A nanobody against a DUF488 domain protein

The target is a DUF488 domain-containing protein from Thermodesulfobacteriota: MSIENSFFSSKAPKERKVCIAKWHRNWSGPRAERFAPSDPNAVDWKAAYRKELESRFPTPSSLRLYLQEIEKRTPDPILCCFELNPEECHRRVLAAFIKENINLDVPEWNGRRHDGQFSLLP

The starting nanobody is: QVQLQESGGGLVQAGGSLRLSCAGSGRTDDILSMAWFRQAPGKEREFVSSIIFSDSYTVYRDSVKGRFTIARDNAANAVYLQMNSLKPEDTAVYYCAAILEEEVYLYWGQGTQVTVSS

Here is the predicted structure of the unmutated complex.
């Protein structure tokens, strides 16, 4: 299972992008709504989002089952939110939650060269 | 609807072993995963272990890794929890839980008491 994080406007392949934002109303691609925060602007949003994830995924297996469902629809998914800086985005909190529960790394997509072309990220 | 029944709890001395079983009835063909939780007096219910039926993927709470083993009974939609090297801090009511297809919440058993004496 290969899962990465990015932002919507990155150069990551469009067909791999999966929306984890509640308010991207024009997104026509796949969505992982159970990963979307209910209140992304809460004052203590990191802690609130973490509690929300724990409630939605009461066992590590429930989290893995949902990731498997996402991967069936979108192979090698890239979970996307709006912020360029991952420290300002719920995707970093989600990546930590996934690592803690099922020991799966969810790195930022880094734009590796394909067939010796060019790197899209530093 | 699914109904879960735990068994195998009891009193055991520290260092001993117990095997808990959880049998499902009802819509057991729809079960995707089963898990064990425990709750000690005055504490919150905590995750112990889980297994996904389709690929036997298992997860353990760090404090029980290497001592506890979850496995599926081949003939049934049932699981057991083999608990070895038991410690007094493992004393709790142990609950079986299941996740069914198209469901996001857990179905719970009634619990079985495990008491580990020093």
């Amino acid at each position: 299972m290969s899962i990465e994080n990015s932002f919507f406007s990155s150069k990551a392949p469009k067909e791999r992008k999966v929306c984890i934002a509640k308010w991207h109303r024009n997104w026509s691609g796949p969505r992982a709504e159970r990963f979307a925060p209910s209140d992304p602007n809460a004052v203590d949003w990191k802690a609130a989002y973490r509690k929300e994830l724990e409630s939605r995924f009461p066992t590590p297996s429930s989290l893995r089952l949902y990731l498997q469902e996402i991967e069936k629809r979108t192979p090698d998914p890239i979970l996307c939110c709006f912020e360029l800086n991952p420290e300002e985005c719920h995707r970093r909190v989600l990546a930590a939650f996934i690592k803690e529960n099922i020991n799966l790394d969810v790195p930022e997509w880094n734009g590796r060269r394909h067939d010796g072309q060019f790197s899209l990220l530093p | 609807q699914v109904q879960l029944q735990e068994s195998g709890g009891g009193l055991v001395q520290a260092g001993g072993s117990l095997r808990l079983s959880c049998a499902g009835s009802g819509r057991t063909d729809d079960i995707l995963s089963m898990a064990w939780f425990r709750q000690a007096p005055g504490k919150e219910r905590e995750f112990v272990s889980s297994i996904i039926f389709s690929d036997s993927y298992t997860v353990y709470r760090d404090s029980v890794k290497g001592r506890f083993t979850i496995a599926r009974d081949n003939a049934a939609n049932a699981v057991y929890l083999q608990m070895n090297s038991l410690k007094p801090e493992d004393t709790a009511v142990y609950y079986c839980a299941a996740i069914l297809e198209e469901e996001v919440y857990l179905y719970w058993g009634q619990g079985t008491q495990v008491t580990v004496s020093s």

The site centres on a target helix bearing Pro60, Ser61, Ser62, Arg64, Leu65 and Gln68, preceded by loop residues Pro58 and Thr59, with Arg34 and Ile102 contributed by other helices. The nanobody meets it with all three CDRs and part of its framework. Numbering is sequential along each chain, without an antibody scheme. Every structure and every effect on binding here is a computational prediction, not a measurement.

We begin with p.Ser50Thr in the binder's CDR2, where the serine hydrogen-bonds to target Ser61. The variant ranks worse than the starting design and cannot be placed reliably. Threonine keeps the hydroxyl, so its extra methyl group may crowd the contact or turn the hydroxyl away.

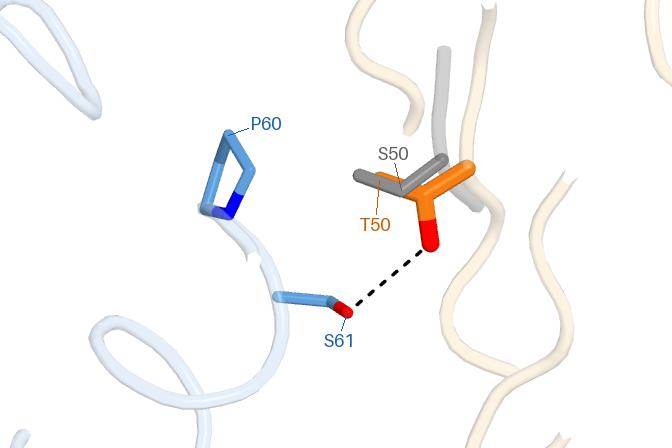
The p.Ser50Thr substitution near target Pro60 and Ser61, with the old side chain gray, the new one orange and target residues blue. Dashes in these pictures mark polar contacts in a single prediction; the discussion ignores those that don't recur across predictions.

At the same position, p.Ser50Leu trades the hydrogen bond to Ser61 for a hydrophobic side chain. Predicted affinity decreases sharply, and the binding mode is uncertain. Leucine probably adds bulk where there is little room, while offering Ser61 no polar partner.

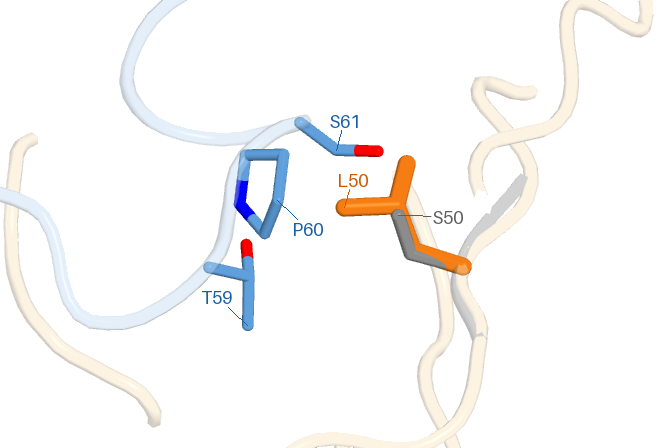
The p.Ser50Leu variant laid onto the earlier pose, with target Thr59, Pro60 and Ser61.

Further along CDR2, p.Asp55Trp replaces an aspartate that hydrogen-bonds to target Gln68. This ranks far worse, with no dependable model of the complex. A large, neutral ring is presumably a poor substitute for a compact hydrogen-bond acceptor.

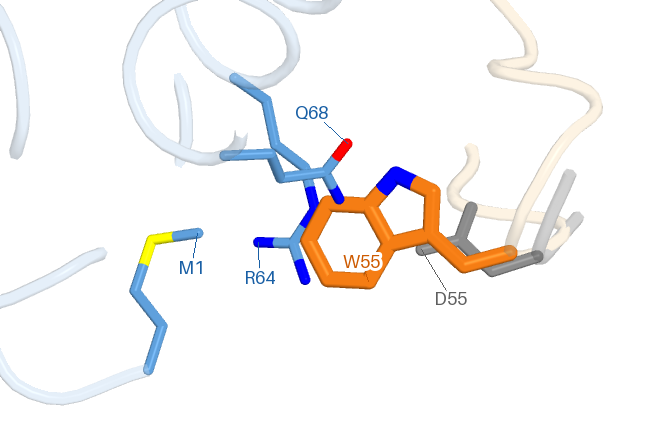
The p.Asp55Trp variant laid onto the earlier pose, with target Met1, Arg64 and Gln68.

In CDR3, p.Leu106Met alters a leucine resting against target Pro58 and Thr59. There is a large decrease in predicted affinity, and the pose is unresolved. Both residues are hydrophobic and similar in size, so leucine's branched shape may matter, though the contacts do not settle it.

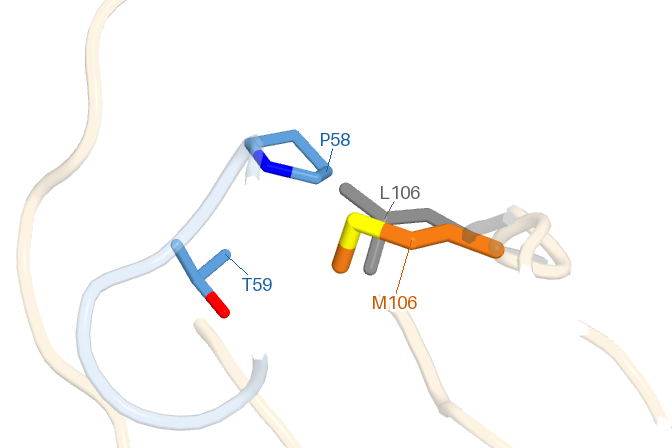
The p.Leu106Met substitution beside target Pro58 and Thr59.

Also in CDR3, p.Ile99Val shortens a side chain that touches target Ser62. The variant ranks far worse and has no trustworthy placement. Valine, one carbon smaller, may not reach far enough to fill the space against the helix.

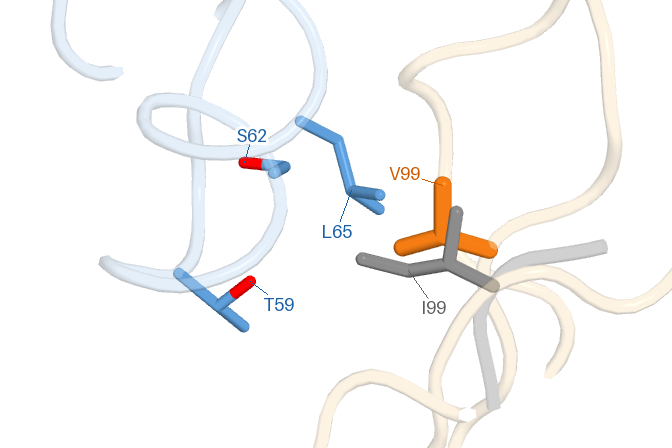
The p.Ile99Val substitution near target Thr59, Ser62 and Leu65.

With p.Val104Gly, CDR3 loses a side chain that lies against target Arg34. Predicted affinity is essentially unchanged, and the starting design remains the current lead. Glycine only grazes target Arg34 and Arg56, which suggests that the valine's contact contributes little.

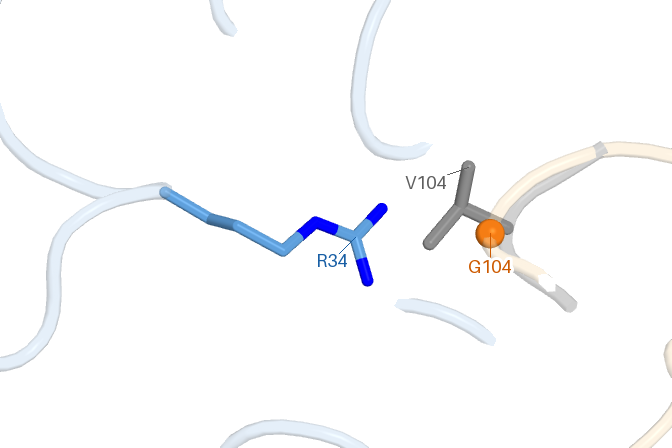
The p.Val104Gly substitution beside target Arg34.

Back in CDR2, p.Ser50Asn puts an amide in place of the hydroxyl bonded to Ser61. Predicted affinity decreases steeply, and no convincing pose emerges. Asparagine can form hydrogen bonds, so polarity alone seems insufficient without serine's size and geometry.

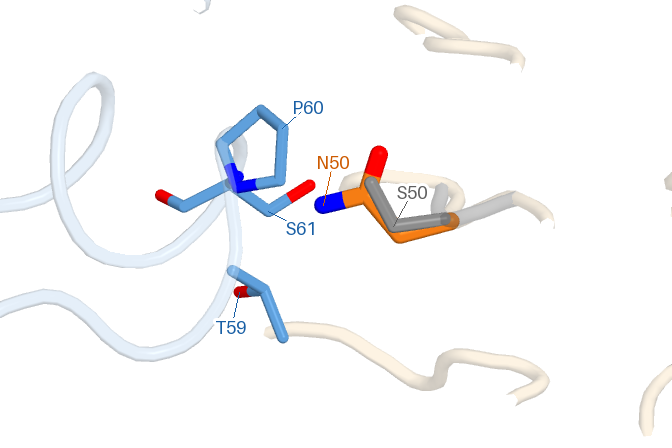
The p.Ser50Asn variant laid onto the earlier pose, with target Thr59, Pro60 and Ser61.

Next, p.Tyr57Ile changes a CDR2 tyrosine that leans on target Arg64 and Ile102 and hydrogen-bonds to the Ile102 backbone. It ranks worse, and its placement is uncertain. Isoleucine is shorter and lacks a flat aromatic face, so it probably cannot span those residues as well.

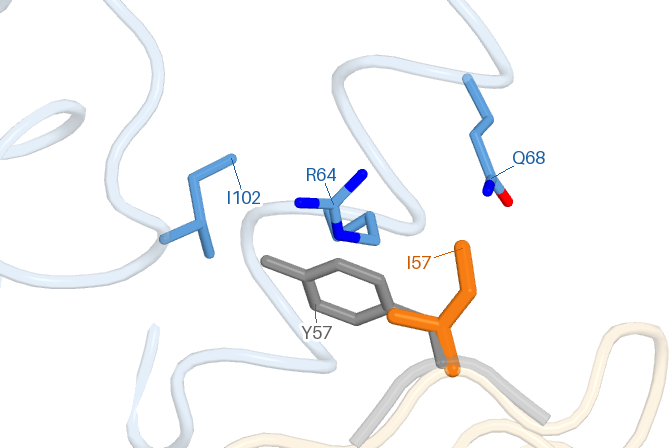
The p.Tyr57Ile substitution near target Arg64, Gln68 and Ile102.

The p.Ile52Tyr substitution enlarges a CDR2 residue nestled against target Ser61, Arg64 and Leu65. The result ranks far worse, without a reliable pose. Isoleucine sits close to the face of the helix, where a long, rigid ring may not fit.

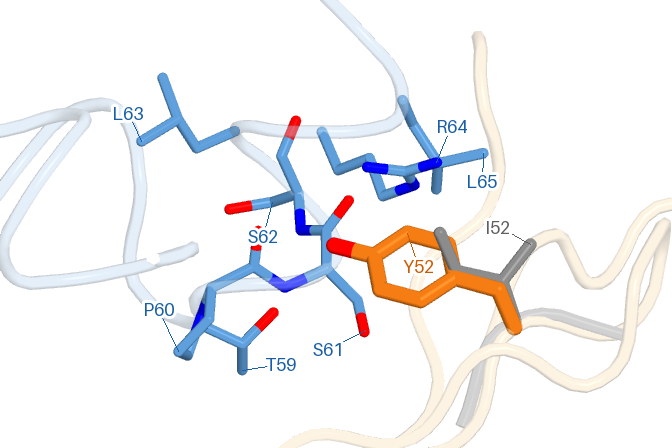
The p.Ile52Tyr variant laid onto the earlier pose, with the target stretch from Thr59 to Leu65.

In p.Ile99Leu, the CDR3 side chain touching Ser62 keeps its size but branches one carbon further out. Predicted affinity increases, and this variant becomes the current lead. Leucine still contacts Ser62, so no new partner explains the gain. Taken with valine, the result suggests that bulk further from the backbone fits better here.

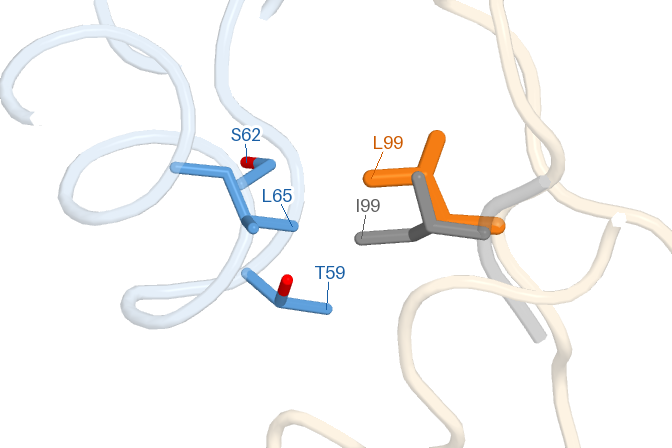
The p.Ile99Leu substitution near target Thr59, Ser62 and Leu65.

On the Leu99 background, p.Ser50Glu replaces the hydrogen-bond partner of Ser61 with a longer, charged side chain. It ranks far worse than the current lead and cannot be positioned with confidence. Crowding is again plausible, perhaps compounded by the cost of burying a carboxylate.

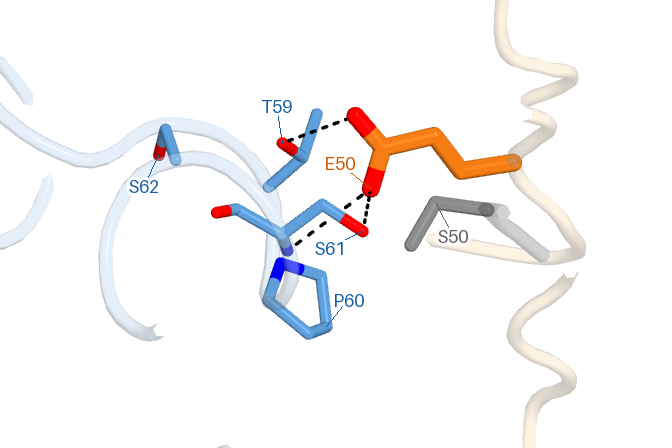
The p.Ser50Glu substitution near target Thr59, Pro60, Ser61 and Ser62.

The p.Ser50Leu substitution recurs, now alongside Leu99, again removing the hydroxyl that binds Ser61. Predicted affinity decreases greatly, and the complex is poorly defined. The CDR3 change apparently does nothing to make leucine acceptable here.

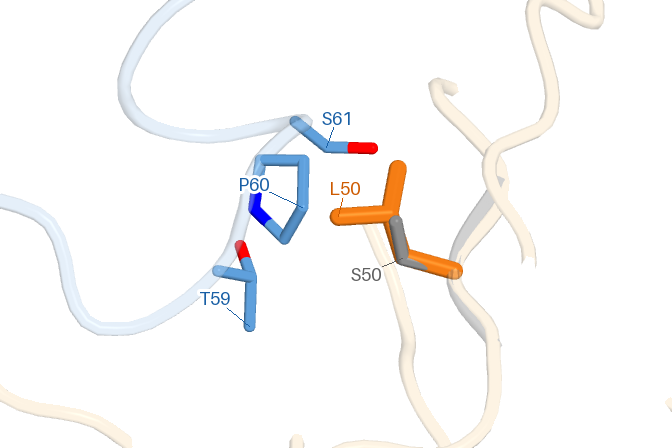
The p.Ser50Leu variant on the Leu99 background, laid onto the earlier pose, with target Thr59, Pro60 and Ser61.

With p.Ser50Pro, the serine bonded to Ser61 gives way to a small ring. This ranks far worse and yields no credible binding mode. Proline has no hydroxyl and may also distort the backbone at the start of CDR2.

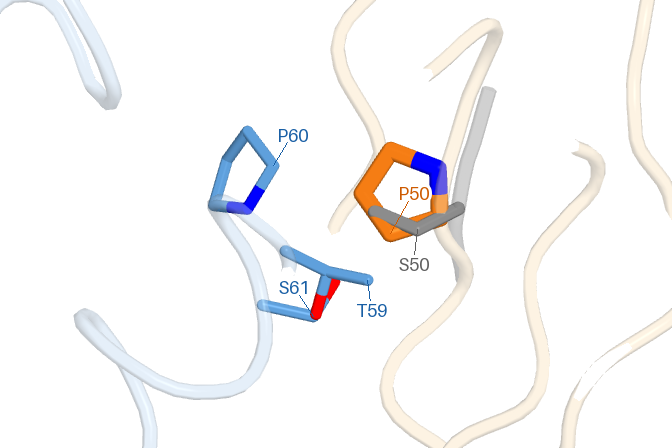
The p.Ser50Pro variant laid onto the earlier pose, with target Thr59, Pro60 and Ser61.

At position 57, p.Tyr57Trp replaces the tyrosine that, in the current lead, lies against Arg64 and hydrogen-bonds to the Ile102 backbone. The variant ranks better, and Trp57 is carried forward with Leu99. Tryptophan loses the hydrogen bond but contacts target Pro60, Arg64 and Ile102. Together with the isoleucine result, this suggests that broad aromatic coverage matters more than the hydroxyl.

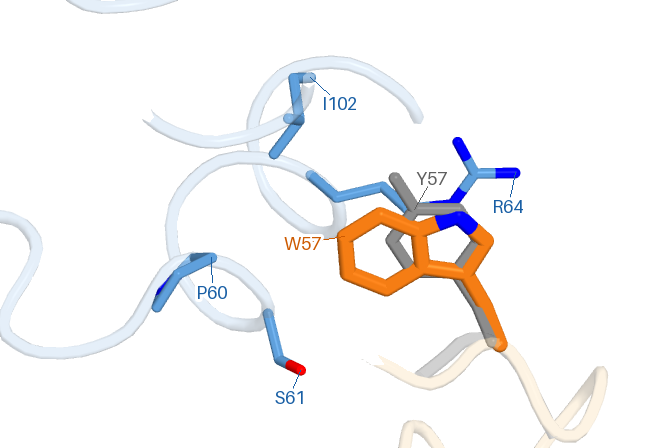
The p.Tyr57Trp substitution among target Pro60, Ser61, Arg64 and Ile102.

Nearby, p.Asp55Leu removes a carboxylate that in the current lead both hydrogen-bonds to Gln68 and forms a salt bridge with Arg64. Predicted affinity decreases markedly, leaving the pose in doubt. Leucine is much closer to aspartate in size than tryptophan is, so the lost polar interactions are the likelier explanation for both.

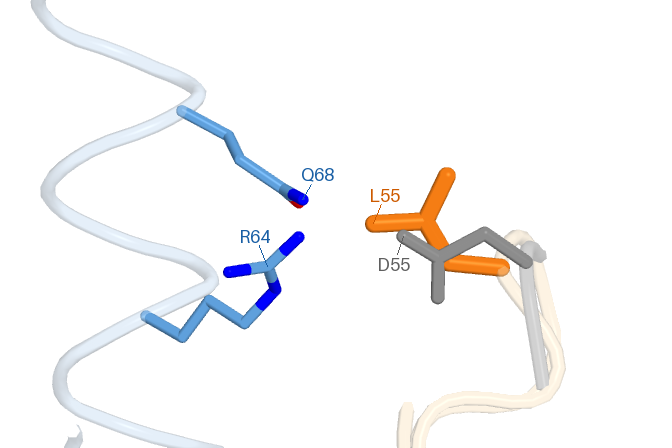
The p.Asp55Leu variant laid onto the earlier pose, with target Arg64 and Gln68.

At the end of CDR1, p.Ala35Asn lengthens an alanine that only brushes target Thr59. Predicted affinity increases, making this the current lead. Asparagine sits against Thr59 and hydrogen-bonds to both Thr59 and Ser61, probably turning underused space into a polar anchor. Its neighbours adjust too: binder Ser33 gains a hydrogen bond to Ser61, binder Trp57 exchanges its Pro60 contact for Ser61, and framework Phe47 loses contact with Thr59.

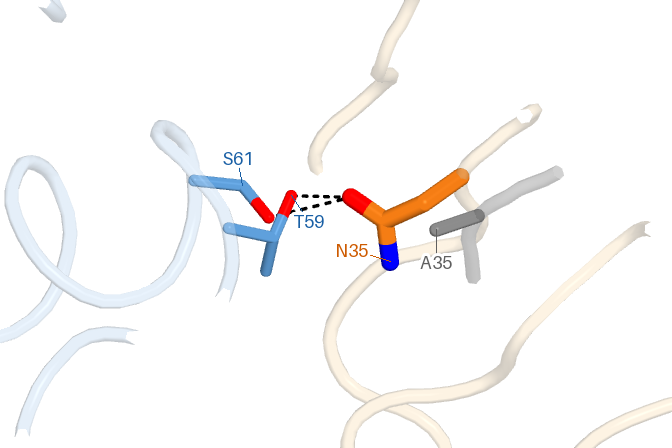
The p.Ala35Asn substitution beside target Thr59 and Ser61.

The best design overall combines p.Ala35Asn, p.Tyr57Trp and p.Ile99Leu. It ranks far better than the start, although its predicted interface is only moderately confident. Its sequence is: QVQLQESGGGLVQAGGSLRLSCAGSGRTDDILSMNWFRQAPGKEREFVSSIIFSDSWTVYRDSVKGRFTIARDNAANAVYLQMNSLKPEDTAVYYCAALLEEEVYLYWGQGTQVTVSS

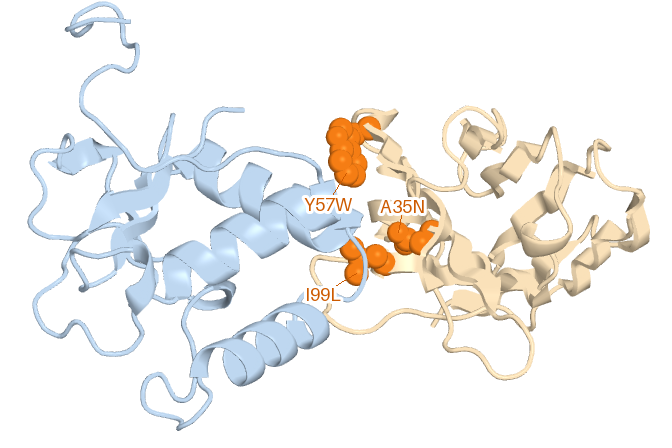
The final complex, with the target pale blue, the binder pale orange and the side chains that differ from the start as orange spheres.

The predictions favor a binder that surrounds target Thr59 and Ser61 with compact polar groups: Asn35 reaches both, while Ser33 and Ser50 hydrogen-bond to Ser61. Position 50 is especially demanding, since every replacement tried, even threonine, ranks worse than serine. Facing target Gln68 and Arg64, binder position 55 favors aspartate over either hydrophobic alternative.

Around these polar contacts, the models favor closely fitted nonpolar side chains: Ile52 against Ser61, Arg64 and Leu65, a broad aromatic at 57 across Arg64 and Ile102, Leu99 against Ser62, and Leu106 against Pro58. Binder Leu32, Phe47 and Val59 also touch the helix but are untested, and the side chain at 104 appears dispensable. The changes to avoid are anything bulkier than serine at 50, tyrosine at 52, isoleucine at 57, and the seemingly conservative valine at 99 and methionine at 106.